# Fitting a Nanobody to a Ferredoxin-Type Domain

A protein surface that mixes charged and nonpolar side chains poses a chemical problem: a binder must cover the hydrocarbon without leaving buried polar groups short of partners. The surface here belonged to a 2Fe-2S ferredoxin-type domain-containing protein from Parachlamydiaceae, and the binder was a nanobody (VHH). All structures and binding effects described here were computed, and none was measured in an experiment.

Target sequence: MPSLISLRNKKIYHIKQGLELLKAYQLNCSLPFRFGCTKGLCAVCAIKVVKGMENLSKKTQEETATLTTKRLDANYRLACQCAIFGEVVID

Starting nanobody: QVQLVESGGGLVQAGDSLRLSCAASGRTSSIKLMGWFRQAPGKERERVASIFWSDGSTDYADSVKGRFTISRDNAKRTLYLQMNTLKPEDTAVYYCAALVTYTPAYWGQGTQVTVSS

Co-folded model of the target and the binder:
């Protein structure tokens, strides 16, 4: 079972493999995410990935465009555009 | 760099206790999280217990809750795993791991724990 490790919250969360992070949050609102538009068009759900980027689904075109516009580097993802398949560490 | 050396493994009988140690050396001031992992033959490595270095918060796998206790000694730069009420299912190589920001995780060489019935 994938682990989401939040260095900021100092907590480890367990999420079903392949589950979208937005859906995981809807099932457990204690997860360390914030959501706005949920369509990859804003950066409210931006998370900084310290390790395990390869364990997240590929970036969507909307996500890539938004990250570029907001000048967020390659270590960032939009949580609303992610599913998790293995251990991920965020800060 | 951080170096991690595990010790305390061995052969024990079901119901026994063991205490594992992990000595950390090198640039240990940047460690954010330490943990114990285990890998049984033919199985994937799994997280057993973790401790956040700054405040001592802990997390445990369901299979070990109530039986295993992770702890630390900041002065000795040492991580411990107290394993009580051992079961044959706990047989594995146990690894100490340390996470720092933006670097690969550091791993020890592993220590074998074998629990016979």
């Amino acid at each position: 079972m994938p682990s989401l490790i939040s260095l900021r919250n100092k907590k480890i969360y367990h999420i079903k493999q392949g589950l979208e992070l937005l859906k995981a949050y809807q099932l457990n609102c204690s997860l360390p995410f914030r959501f706005g538009c949920t369509k990859g068009l804003c950066a409210v759900c931006a998370i900084k990935v310290v390790k395990g980027m390869e364990n997240l689904s590929k970036k969507t075109q909307e996500e890539t465009a938004t990250l570029t516009t907001k000048r967020l580097d390659a270590n960032y993802r939009l949580a609303c555009q992610c599913a998790i398949f293995g251990e991920v560490v965020i800060d | 760099q951080v170096q991690l050396v595990e010790s305390g493994g061995g052969l024990v009988q079901a119901g026994d206790s063991l205490r594992l140690s992990c000595a950390a050396s090198g640039r240990t001031s940047s460690i954010k999280l330490m943990g114990w992992f285990r890998q049984a033959p033919g199985k994937e490595r799994e997280r057993v217990a973790s401790i956040f270095w700054s405040d001592g918060s802990t997390d445990y796998a369901d299979s070990v809750k109530g039986r295993f206790t992770i702890s630390r000694d900041n002065a000795k730069r040492t991580l411990y795993l107290q394993m009580n009420t051992l079961k044959p299912e706990d047989t594995a190589v146990y690894y100490c791991a340390a996470l720092v920001t933006y670097t690969p995780a550091y791993w020890g060489q592993g220590t074998q724990v074998t629990v016979s019935s």

Residues are numbered sequentially along each chain, not by an antibody scheme. Each mutant was made from the best design so far, called the current lead, and compared with it. The starting design could not be placed reliably on the target, so its contacts were unknown.

## The three binding loops

The first mutation, F52I, exchanged an aromatic ring in the binder's CDR2 for a branched aliphatic group. Predicted affinity fell. The mutant had no dependable binding orientation either, so no contact could account for the drop.

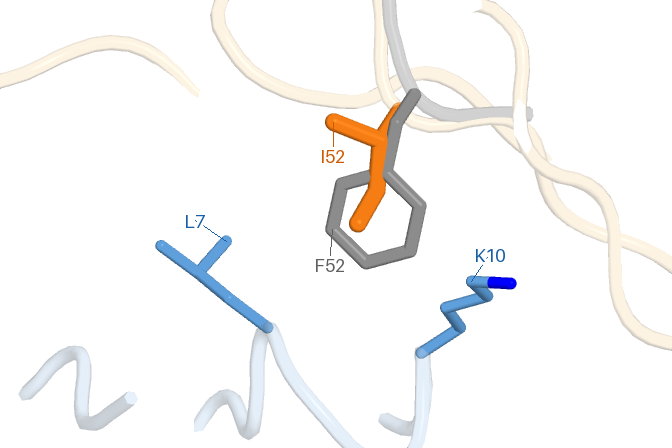
F52I near target Leu7 and Lys10, with the old binder laid onto the new pose; the old side chain is gray, the new one orange and target residues blue. The close-ups each come from a single predicted structure, whose polar contacts are dashed; a bond that most other predictions lack is treated as absent in the text.

S54M, also in CDR2, replaced a small hydroxyl side chain with a long thioether. It was predicted to weaken binding, and the nanobody's placement stayed uncertain.

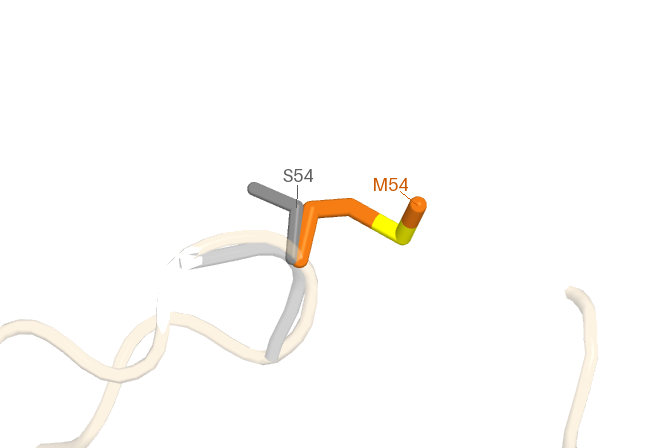
S54M, with the old binder laid onto the new pose and no target residue close enough to draw.

In CDR3, P104Q removed a proline ring and introduced an amide. Predicted binding was reduced, again without a trustworthy pose. Proline restricts the backbone, so the loop may have lost useful stiffness.

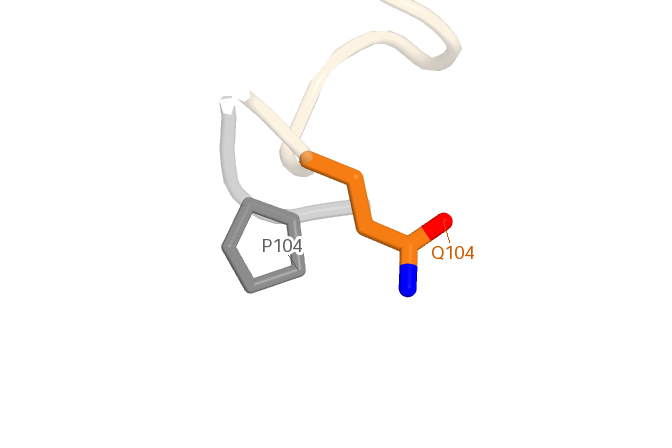
P104Q, with the old binder laid onto the new pose and no target residue within drawing range.

Y102L substituted leucine for a CDR3 tyrosine, giving up both ring and hydroxyl. Predicted affinity declined, and the complex was too poorly defined to show why.

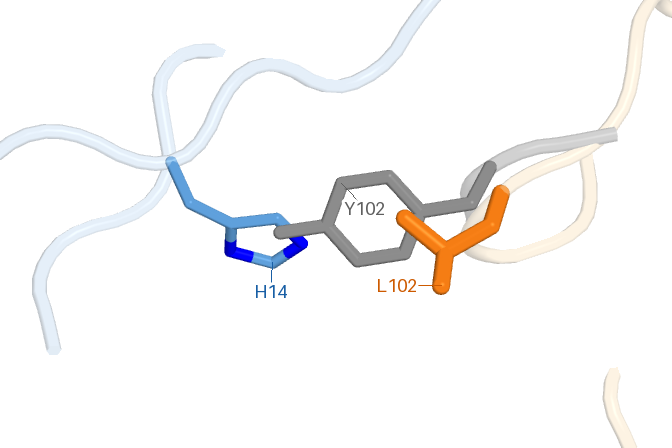
Y102L near target His14, with the old binder laid onto the new pose.

L99W enlarged a CDR3 leucine to tryptophan. This was predicted to weaken binding, and the extra nonpolar surface brought no settled orientation.

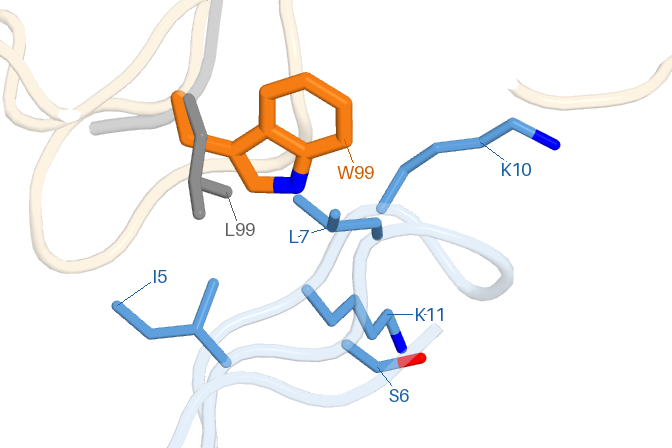
L99W near target Ile5, Ser6, Leu7, Lys10 and Lys11, with the old binder laid onto the new pose.

L33Q made a nonpolar CDR1 position polar. Predicted binding was reduced, with no reliable contacts to interpret. The starting design remained the current lead.

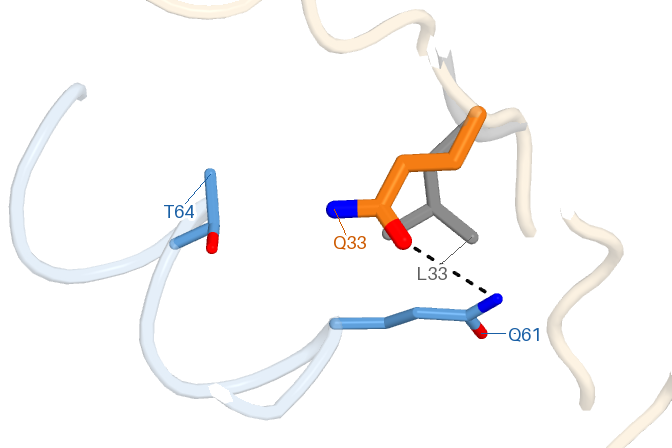
L33Q near target Gln61 and Thr64, with the old binder laid onto the new pose.

T103S removed a methyl group from a CDR3 threonine while keeping its hydroxyl. Predicted affinity rose, and this mutant became the current lead. The nanobody now adopted a credible pose, in which Ser103 made a backbone hydrogen bond to target Lys51. Losing the branch may have let the loop settle against the target strand, although the starting design offered no firm structure for comparison.

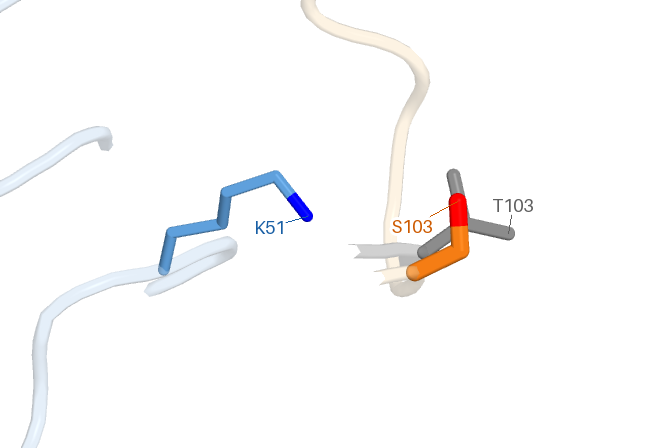
T103S beside target Lys51.

## CDR3 and the base of CDR2

Binder Leu99 lay against target Lys51 and Val89, and L99V shortened it by one carbon. Predicted affinity fell sharply, and the defined pose disappeared. Valine probably could not reach the nonpolar surface formed by Val89 and the lysine's hydrocarbon stem. Since tryptophan had also fared poorly, albeit in the starting design, fit seemed to matter more than hydrophobicity alone.

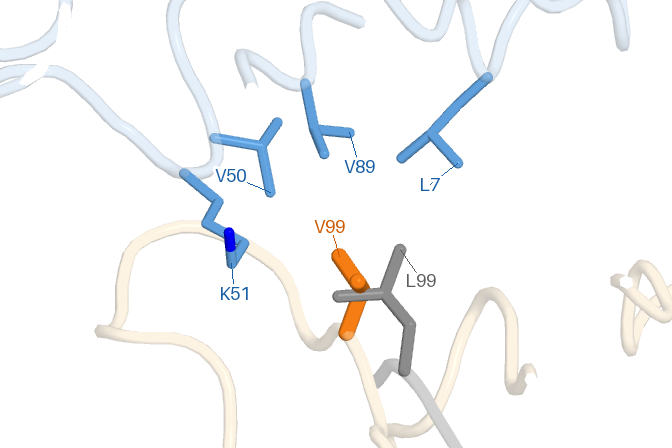
L99V with target Leu7, Val50, Lys51 and Val89.

S50Y put a large aromatic group in place of binder Ser50, a CDR2 residue that only grazed target Ile12. The modelled interface deteriorated severely. No convincing pose remained, perhaps because a space that accommodated serine was too tight for tyrosine.

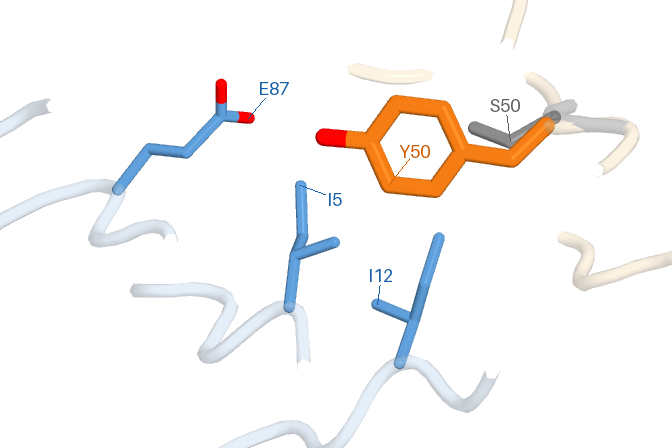
S50Y near target Ile5, Ile12 and Glu87, with the mutant laid onto the earlier design's pose.

P104D introduced a carboxylate where binder Pro104 lightly brushed target Lys51. Predicted binding was greatly reduced. The mutant could not be placed with confidence, despite the apparent opportunity for a salt bridge. As with glutamine, the cost may have come from releasing the backbone.

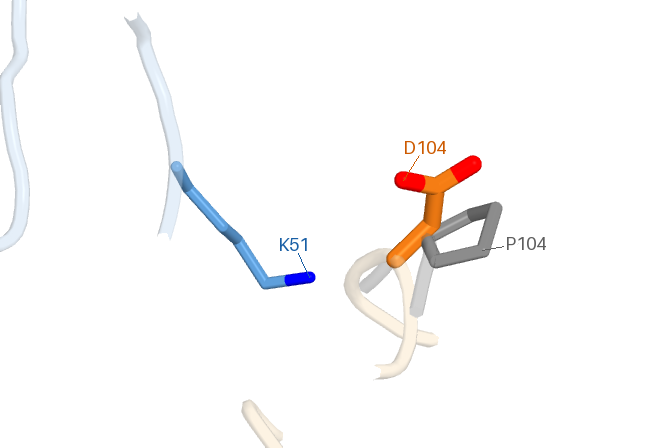
P104D near target Lys51, with the mutant laid onto the earlier design's pose.

Binder Tyr102 formed a hydrogen bond to target Lys48 and rested on target Val50. Y102D, which replaced it with a short acidic side chain, was predicted to weaken binding greatly. The orientation again became uncertain. Aspartate could in principle pair with lysine, but it was a poor substitute for a ring covering valine.

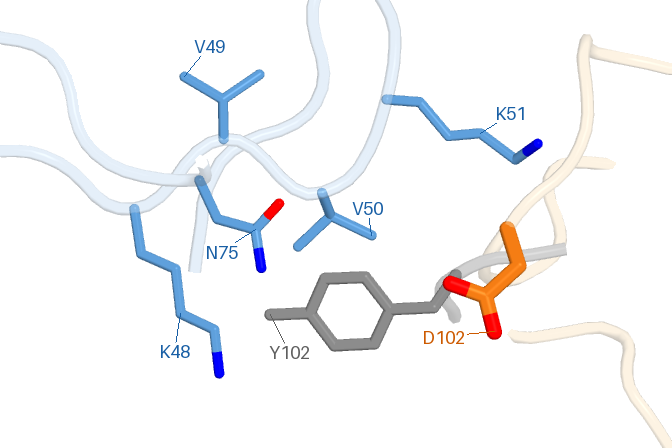
Y102D with target Lys48, Val49, Val50, Lys51 and Asn75.

A105Y placed a tyrosine at CDR3 Ala105, which had made only glancing contact with target Lys51. Predicted affinity rose substantially, and the mutant, now carrying T103S and A105Y, became the current lead. Tyr105 packed against target Lys51 and Glu87 and formed a hydrogen bond to Glu87. Tyrosine plausibly suited this spot because its ring could lie on the hydrocarbon portions of charged side chains while its hydroxyl served as a donor.

The rest of the loop adjusted as well. Binder Tyr102 gained a backbone-to-backbone hydrogen bond with target Val50 but lost its bond to Lys48, and binder Val100 and Ser103 lost their backbone bonds to Lys51. The modelled interface thus improved even as several hydrogen bonds were given up.

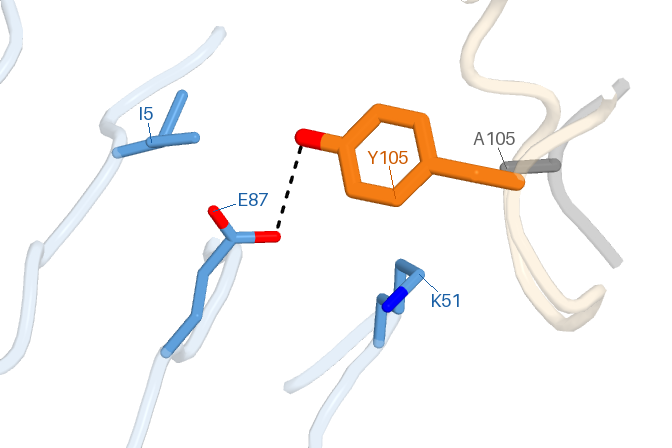
A105Y with target Ile5, Lys51 and Glu87.

Y102G deleted the side chain of Tyr102, which now packed against target Val50 and Asn75 besides pairing with the Val50 backbone. Predicted binding was reduced. Gly102 held no persistent contact, and binder Lys32 left target Leu7, although Ser103 recovered its bond to Lys51. Glycine can make backbone hydrogen bonds, so the ring had probably helped hold the main chain in position. Neither leucine, aspartate nor glycine had matched tyrosine.

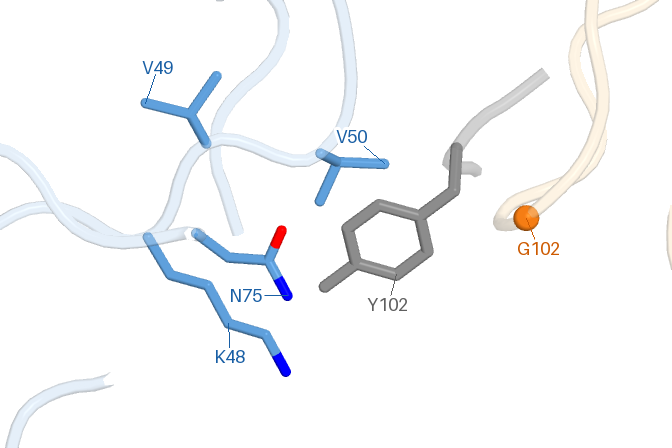
Y102G with target Lys48, Val49, Val50 and Asn75.

## The CDR2 face and the CDR3 turn

F52I was next made in the current lead, where binder Phe52 nestled among target Ile5, Leu7, Lys10, Lys11 and Ile12. Predicted affinity dropped steeply, and the pose was no longer reliable. A broad, flat ring could apparently span these aliphatic groups and lysine stems in a way that isoleucine could not, consistent with the same mutation's result in the starting design.

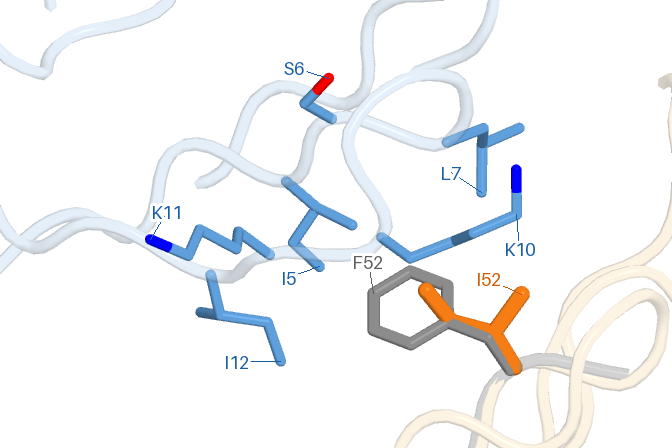
F52I among target Ile5, Ser6, Leu7, Lys10, Lys11 and Ile12, with the mutant laid onto the earlier design's pose.

P104Y offered an aromatic ring in place of Pro104, still in marginal contact with target Lys51. The modelled interface deteriorated markedly. Tyr104 found no lasting partner, and the backbone bond between binder Tyr102 and target Val50 was lost. Amide, acid and aromatic replacements had all done worse, suggesting that proline contributed by shaping the loop.

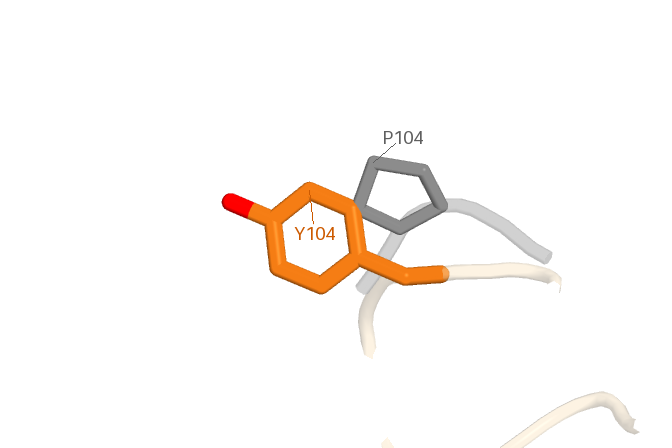
P104Y, with the old binder laid onto the new pose and no target residue near enough to draw.

In CDR2, Asp59 sat against target Ile12, and D59I made it nonpolar. Predicted binding was essentially unchanged, so the current lead kept aspartate. Ile59 touched both Lys11 and Ile12 of the target, while binder Phe52 lost contact with Ile12. The gain and loss may simply have cancelled.

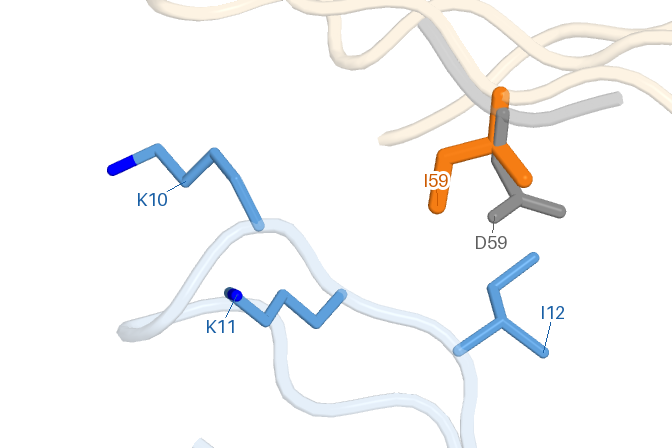
D59I with target Lys10, Lys11 and Ile12.

W53M replaced CDR2 Trp53, which had no stable contact with the target, with a slimmer, flexible methionine. It was predicted to strengthen binding and was carried forward. Met53 made no stable contact either, so the contacts did not explain the gain. An indirect effect on the loop beside Phe52 was one possibility.

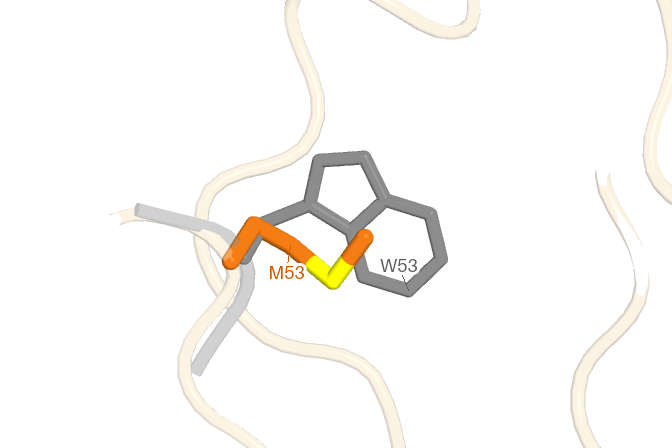
W53M, with no target residue close enough to draw.

## The assembled interface

The best design overall combined T103S, A105Y and W53M. Its predicted binding was far better than that of the starting nanobody, and its interface was modelled with confidence.

Final nanobody: QVQLVESGGGLVQAGDSLRLSCAASGRTSSIKLMGWFRQAPGKERERVASIFMSDGSTDYADSVKGRFTISRDNAKRTLYLQMNTLKPEDTAVYYCAALVTYSPYYWGQGTQVTVSS

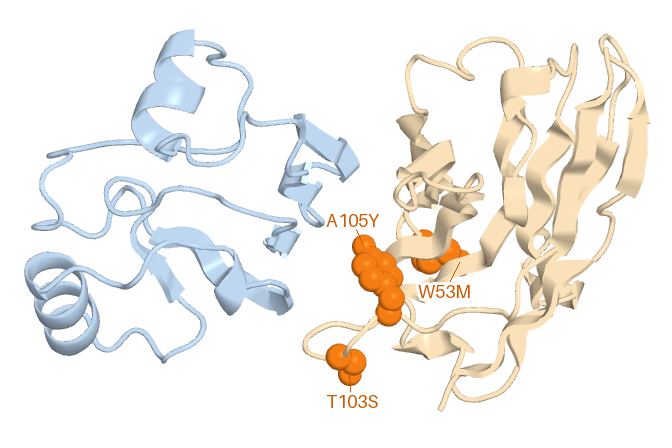
The whole final complex, with the target pale blue, the binder pale orange and side chains that differ from the start shown as orange spheres.

The predictions favored a binder that covered two patches, both formed mostly by strands. On the target patch running from Ile5 to Ile12, they favored a broad aromatic side chain at binder position 52. Around Phe52, binder Leu33 met Ile5, Lys32 met Leu7, Asp55 met Lys10 and Asp59 met Ile12, with isoleucine serving equally well at position 59. Framework Arg47 also touched Ile12 and formed a salt bridge with target Glu87, though its contribution was never tested.

On the other patch, the predictions favored a leucine-sized group at binder position 99 against target Lys51 and Val89, tyrosine at 102 against Val50 and Asn75, and tyrosine at 105 against Lys51 and Glu87. Binder Thr101 added packing on Val50. Serine at 103, proline at 104 and methionine at 53 were preferred despite little or no direct contact in the final complex.

The changes to avoid, according to the predictions, were removing the rings at 52 and 102, shrinking or greatly enlarging Leu99, adding bulk at 50 and replacing Pro104. Aspartates introduced near the target's lysines were also disfavored. In the modelled complex, those lysines served chiefly as surfaces to pack against.